Nanobody design against a Pseudanabaena helix-turn-helix protein

The target is a helix-turn-helix domain-containing protein from Pseudanabaena, possibly a single domain of it. Its site combines hydrophobic side chains on helices with loops whose backbone is open to hydrogen bonding.

Target sequence: MNTDTDLESPLMRLRTLRRITQRELADALNVSVTTIKNWESGRSVPTLSIGQFKTLMKTLRIKNIEELPDSFAPQPIEDPPDDD

Starting nanobody: QVQLQESGGGLVQAGGSLRLSCAASGTTISSNTVGWYRQAPGKEREFVATIIRGALTLYADSVKGRFTISRDNAKNTVYLQMNSLKPEDTAVYYCAVARRRGSGGESSYDYWGQGTQVTVSS

A model of the two together, with the target as the first chain:
């Protein structure tokens, strides 16, 4: 099966899992909504200060660096999205 | 036997630019966390920038917007592009590699390069 139509940014998935809009995430990180859109589309890699990084981890409830995806750009959805 | 070799340092006028390179052997840069640190004479070593695999980049507040960390996976090399340099950026710059399973902190770096001198004249 071709899964091209199922490409999804891990950033968008984590954000929507926490029921946070792009605007809300942008406000939390003190960046523009356009910046969040660029990260989720893969146009740019997230570029953060240490403070922004801590806020991102807390907001998305990521507890350590090993839980970060290898990229936030759109990826094929290979694992079930509702794994425990 | 991980080895890191920095290059690209030198003397530059304030407001100028330099690009530092960190070429690695014995490990794959794209699978790891790679950072740049700097140490001025009489000062403690301080964080400059980090690239965490393909996920994100981090910067010290003092360099964010002026410095850019990037990498070339084919050359197994990490770069630090330094623009709008200031005299306070004068330091020896080191690259370092952290094990993938290390802590998320700066103290997780296992391998360090020899350093490259950057001198910014006023």
């Amino acid at each position: 099966m071709n899964t091209d139509t199922d490409l999804e940014s891990p950033l968008m998935r984590l954000r929507t899992l926490r029921r946070i809009t792009q605007r809300e995430l942008a406000d939390a990180l003190n960046v523009s909504v356009t910046t969040i859109k660029n990260w989720e589309s893969g146009r740019s890699v997230p570029t953060l200060s240490i403070g922004q990084f801590k806020t991102l981890m807390k907001t998305l409830r990521i507890k350590n660096i090993e839980e970060l995806p290898d990229s936030f750009a759109p990826q094929p959805i290979e694992d079930p999205p509702d794994d425990d | 036997q991980v080895q890191l070799q920095e290059s690209g340092g030198g003397l530059v006028q304030a407001g100028g630019s330099l690009r530092l390179s960190c070429a690695a052997s014995g490990t794959t840069i794209s699978s790891n966390t790679v950072g740049w640190y700097r140490q001025a004479p009489g000062k403690e070593r301080e964080f400059v920038a980090t690239i965490i695999r393909g996920a994100l980049t981090l910067y010290a507040d003092s360099v964010k917007g002026r410095f850019t960390i990037s990498r070339d996976n084919a050359k197994n090399t990490v770069y630090l592009q330094m623009n709008s340099l200031k005299p306070e950026d004068t330091a020896v710059y080191y690259c370092a590699v952290a094990r993938r399973r290390g802590s998320g902190g700066e103290s997780s770096y296992d391998y360090w390069g020899q350093g490259t001198q950057v001198t910014v004249s006023s």

Numbering is sequential along each chain and follows no antibody scheme. The starting binder uses mainly CDR2, which lies against target P46 to F53 and I65 to D70. All structures and outcomes here are predictions, with no experimental measurements behind them. Each variant is made from the incumbent, the best design so far.

1. Here G104→R is examined, at a CDR3 glycine with no stable target contact. Predicted binding is greatly diminished by it, and the starting design stays. The variant cannot be placed reliably on the target, so contacts offer no explanation. A long, charged side chain may be unwelcome in this part of the loop.

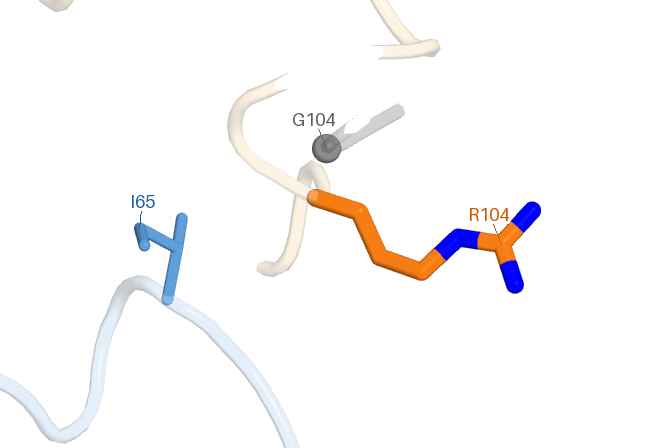
G104→R near target I65, with the old residue gray, the new one orange and the target's residues blue. The close-ups each come from a single predicted structure, whose polar contacts are dashed; the discussion ignores those that don't recur across predictions.

2. L58→S and G104→I come together. Binder L58, in CDR2, rests against target L48, I50 and F53, while G104 has no regular partner. Summary for the pair: a large predicted setback, and neither is kept. No dependable binding pose emerges. Putting a small polar serine on a hydrophobic patch is a plausible cause, though the isoleucine may contribute.

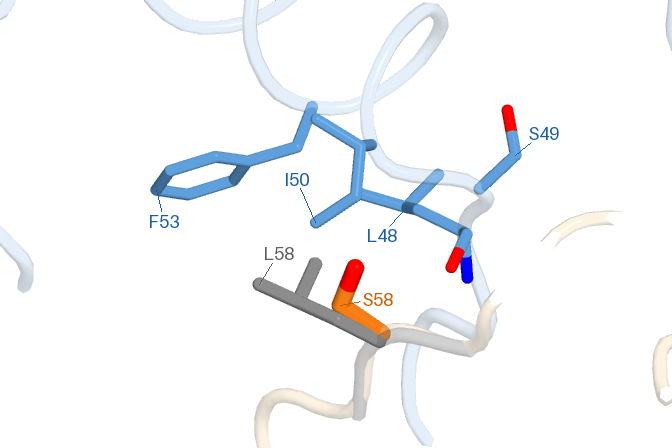
L58→S overlaid on the incumbent's pose, with target L48, S49, I50 and F53.

3. L56→S replaces a CDR2 leucine that sits against target P46 and F53. This mutation is expected to lower affinity sharply and is dropped. The binding mode becomes uncertain. The leucine probably supplies nonpolar cover for the proline and phenylalanine rings that serine cannot match.

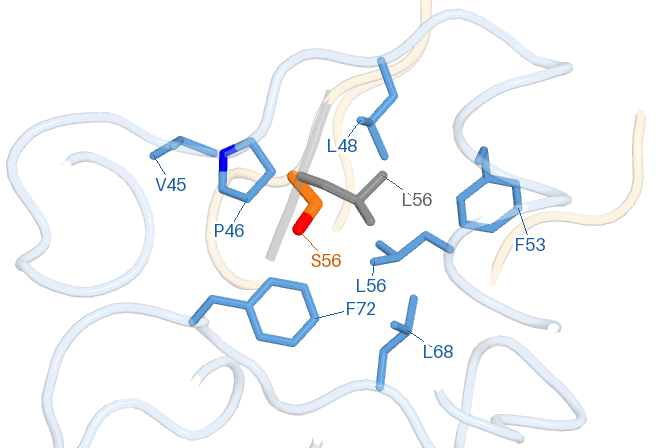
Binder L56→S overlaid on the incumbent's pose, with target residues including P46, L48, F53 and F72.

4. Here G54→Y is examined, at a CDR2 glycine whose backbone hydrogen-bonds to that of target D70. Modelled binding is greatly diminished, so glycine stays. The variant has no trustworthy pose. The loop may need glycine's small size or backbone freedom to approach target D70.

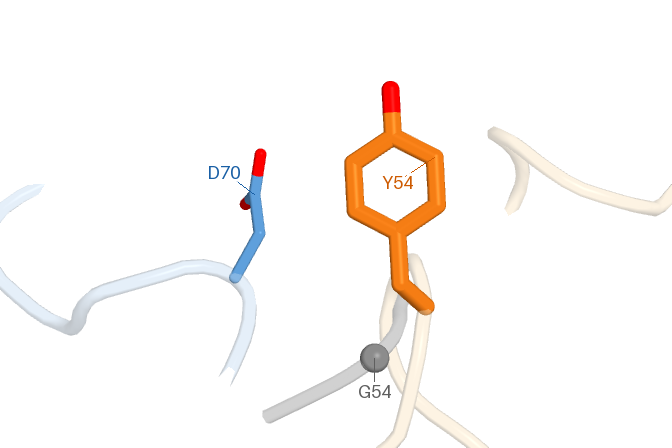
G54→Y beside target D70.

5. L56→I is combined with R101→N. Binder L56 contacts target P46 and F53, and R101, in CDR3, makes a backbone hydrogen bond to target E66. Summary for these mutations: a predicted setback, leaving the incumbent in place. The new contacts are uncertain. Isoleucine branches closer to the backbone than leucine and may fit less well, but its effect cannot be separated from the asparagine's.

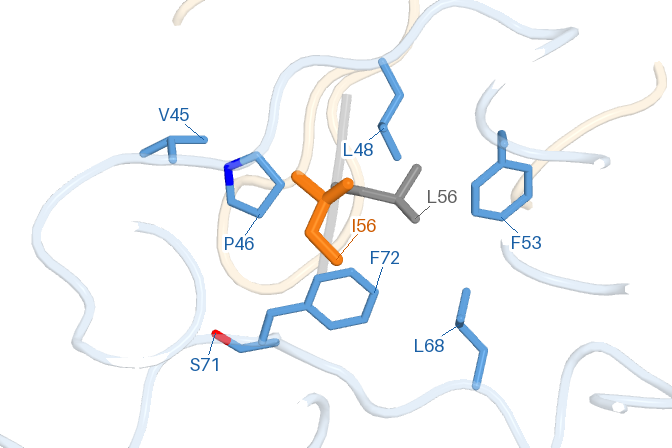
Binder L56→I among target residues including P46, F53, L68 and F72.

6. L56→F and Y59→T both alter CDR2. The leucine meets target P46 and F53, while the tyrosine lies on target T47 and pairs its backbone with target L48. Together the mutations are expected to lower affinity substantially, and both are discarded. No reliable complex is obtained. Phenylalanine could crowd the leucine's space, or threonine could disturb the backbone pairing.

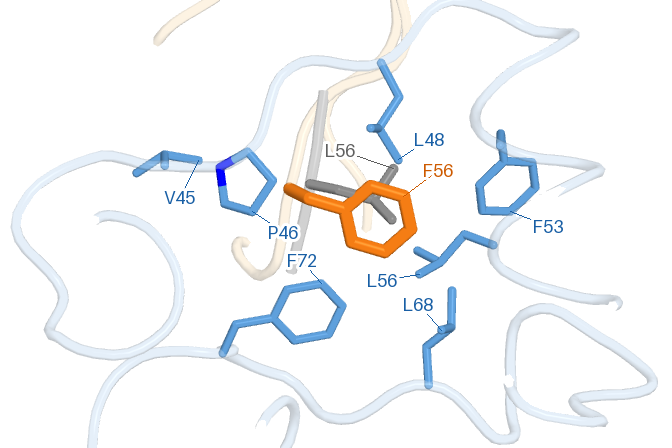
Binder L56→F among target residues including V45, P46, L48 and F53.

7. Here I52→F is examined, where CDR2 nestles against target F53, I65 and L68. Computed binding is diminished by it, and isoleucine is retained. The variant's placement is unclear. Since both side chains are hydrophobic, the ring's size or shape is the likely difficulty.

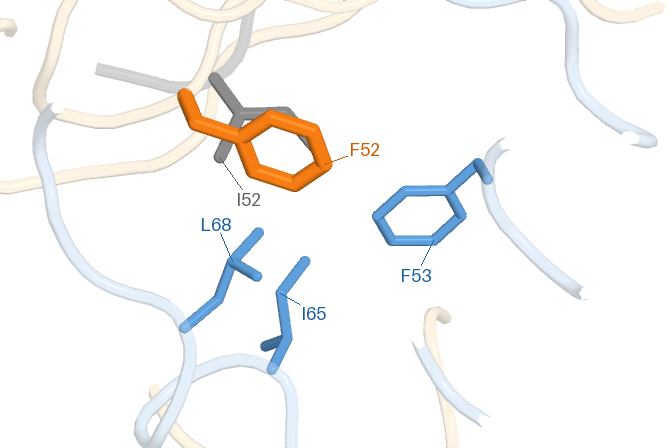
I52→F with target F53, I65 and L68.

8. A55→V accompanies G104→Y. Binder A55, in CDR2, offers only a backbone hydrogen bond to target D70, and G104 has no lasting contact. Summary for the pair: a large predicted improvement, giving a new incumbent. V55 keeps the hydrogen bond and adds packing against target L68, P69, S71 and F72, while Y104 reaches target I50 and F53. Both plausibly bury more nonpolar surface, and their separate shares are unknown.

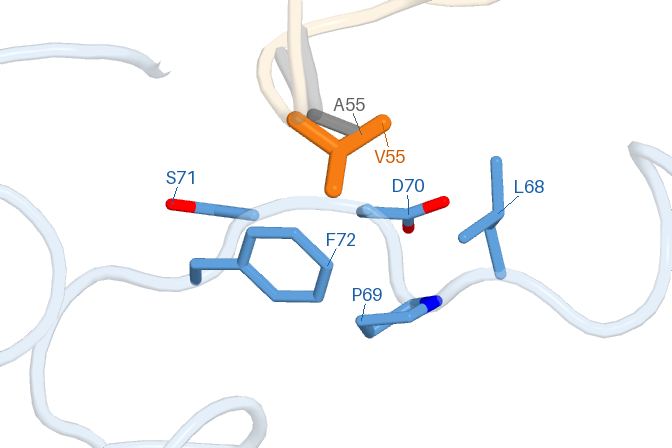
A55→V with target L68, P69, D70, S71 and F72.

9. T33→A shortens a CDR1 residue that only grazes target I65. It is expected to leave affinity about the same and is not carried forward. Alanine makes similarly marginal contact, suggesting that the threonine hydroxyl contributes little.

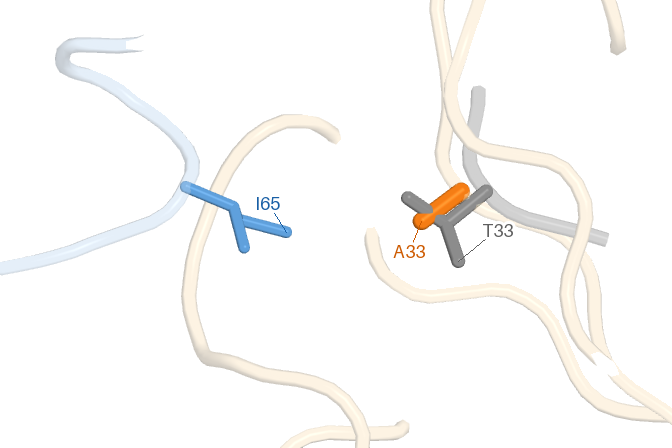
T33→A near target I65.

10. Here V55→I and Y104→R are examined. V55 lies along the target loop from L68 to F72, and Y104 covers target I50 and F53. Predicted binding is greatly diminished, and the incumbent stands. I55 preserves the valine's contacts, whereas R104 finds no stable partner. Arginine is the likelier cause, since its charge suits a hydrophobic patch poorly and it also fares badly alone in variant 1.

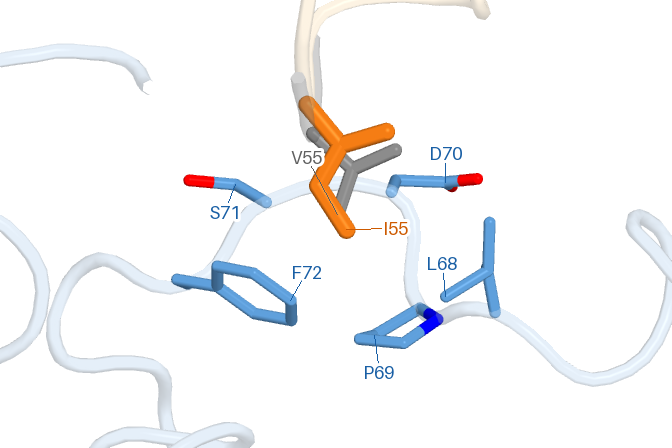
V55→I with the target loop from L68 to F72.

11. Y59→K replaces the tyrosine that leans on target T47 and shares a backbone hydrogen bond with target L48. Summary for this mutation: a predicted improvement, and the variant becomes the incumbent. Lysine makes the same contacts, so they do not explain the gain. Its methylene chain can evidently stand in for the ring against the threonine.

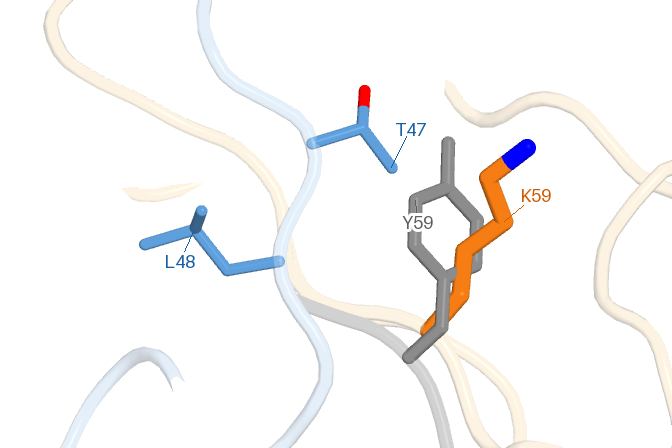
Y59→K with target T47 and L48.

12. L58→I is paired with S103→G. Binder L58 touches target L48, I50 and F53, while S103, in CDR3, just brushes target I65. The pair is expected to raise affinity, and both mutations join the incumbent. I58 holds target I50 and F53 but leaves L48, and G103 remains peripheral. No added contact accounts for the gain, which might reflect isoleucine's shape or a freer backbone beside binder Y104.

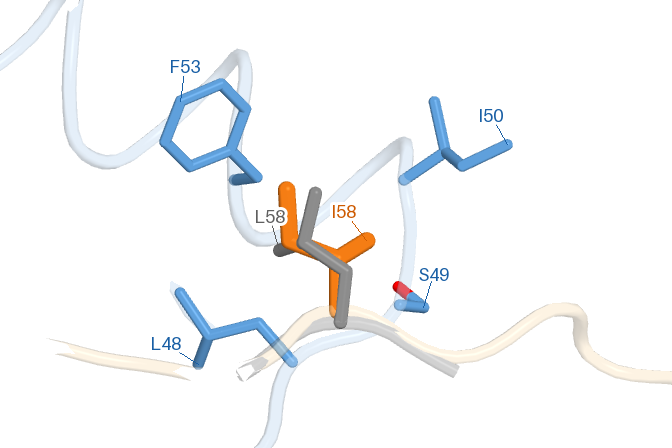
L58→I with target L48, S49, I50 and F53.

13. Here T57→I and G102→A are examined. T57, in CDR2, pairs its backbone with target P46 and L48 and hydrogen-bonds to target T47. G102, in CDR3, skims target I65 and E66. Modelled binding is diminished, and neither is kept. I57 preserves the backbone pairing but trades the bond to T47 for packing, and A102 skims only I65. Binder V55 gains contact with target D70, and binder L56 with target F72. However, binder I52 leaves target F53 and I65, and binder R53 loses its bond to I65. The missing hydroxyl or this wider shift could be responsible.

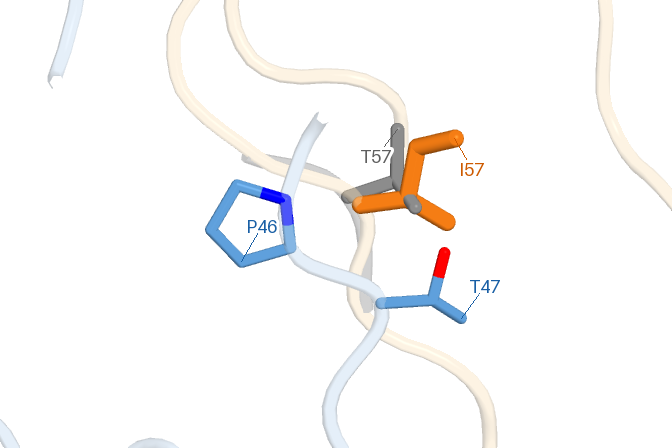
T57→I with target P46 and T47.

14. R53→Y comes with Y104→F. Binder R53, in CDR2, hydrogen-bonds to the backbone of target I65 and L68 and forms a salt bridge with target D70. In this incumbent, Y104 rests on target F53. Summary for the pair: a predicted setback, so the incumbent remains. Y53 merely packs against target I65, F104 contacts target I50 and F53, and binder V55 loses target P69. Because position 104 keeps its aromatic packing, losing the arginine's polar bonds is the more probable cause.

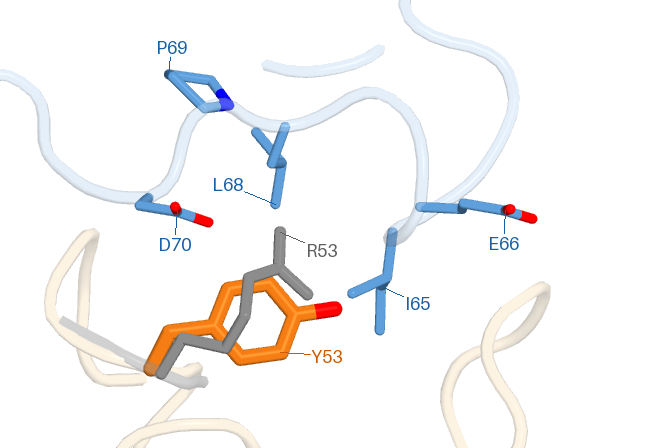
R53→Y with target I65, E66, L68, P69 and D70.

15. L56→V and I58→Y change binder residues that share target F53, the leucine also touching target P46 and the isoleucine target I50. They are expected to lower affinity severely and are dropped. The complex cannot be modelled with confidence. Valine may be too short, tyrosine too bulky, or both.

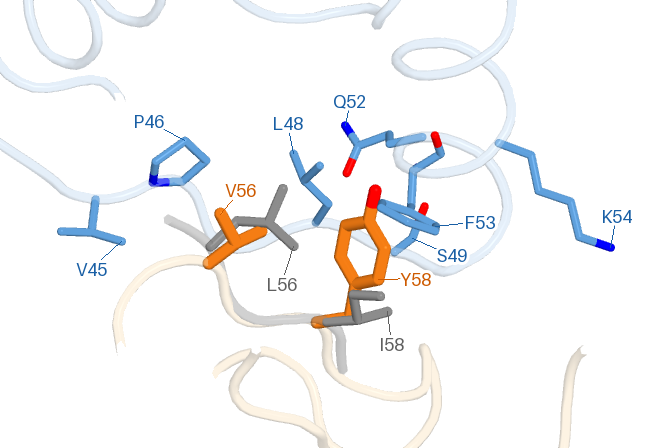
Binder I58→Y and L56→V overlaid on the incumbent's pose, with target residues including P46, L48, F53 and K54.

16. Here I52→V and R101→K are examined. Binder I52 contacts target F53 and I65, and R101 meets target E66 through packing and a backbone hydrogen bond. Predicted binding is essentially unaffected, and the incumbent is retained. V52 keeps only target I65, and K101 lies against target E66 without the bond. These conservative changes appear tolerable together, although opposing effects could cancel.

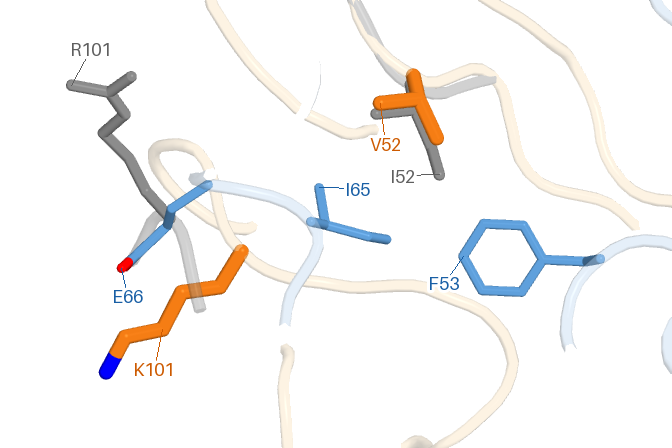
I52→V and R101→K with target F53, I65 and E66.

The best design overall is variant 12, which carries A55→V, L58→I, Y59→K, S103→G and G104→Y. It is predicted to bind far better than the start, with a confidently modelled interface.

Final sequence: QVQLQESGGGLVQAGGSLRLSCAASGTTISSNTVGWYRQAPGKEREFVATIIRGVLTIKADSVKGRFTISRDNAKNTVYLQMNSLKPEDTAVYYCAVARRRGGYGESSYDYWGQGTQVTVSS

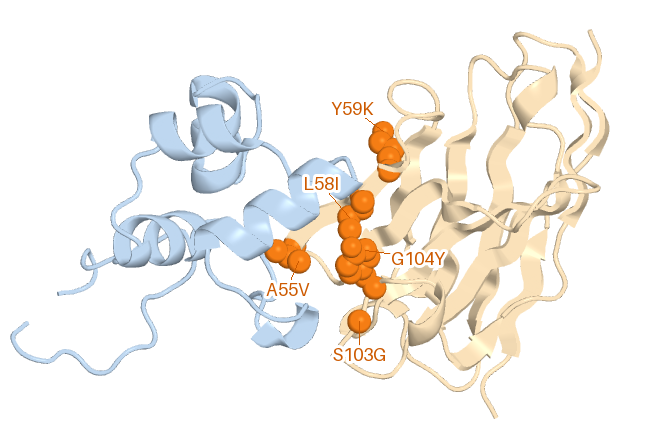
The final complex, with the target pale blue, the binder pale orange and side chains that differ from the start as orange spheres.

The predictions favor a binder whose CDR2 pairs with the target's loop backbone: G54 and V55 with target D70, T57 with target P46 and L48, and K59 with target L48. Along this stretch they favor glycine at 54, lysine over tyrosine at 59, and probably arginine at 53 and threonine at 57 for their polar bonds. In CDR3, R101 adds contact with target E66.

They also favor closely fitted hydrophobic cover around target I50 and F53, supplied by binder F47 in the framework, aliphatic residues at 52 and 58, leucine at 56 and an aromatic ring at 104. The largest predicted gain pairs that ring with a small branched side chain at 55, against target L68 to F72. Changes to avoid in the binder are arginine at 104, a bulky ring at 52 or 54, and serine at 56. Paired mutations also argue, less directly, against other replacements at 56 and against serine or tyrosine at 58.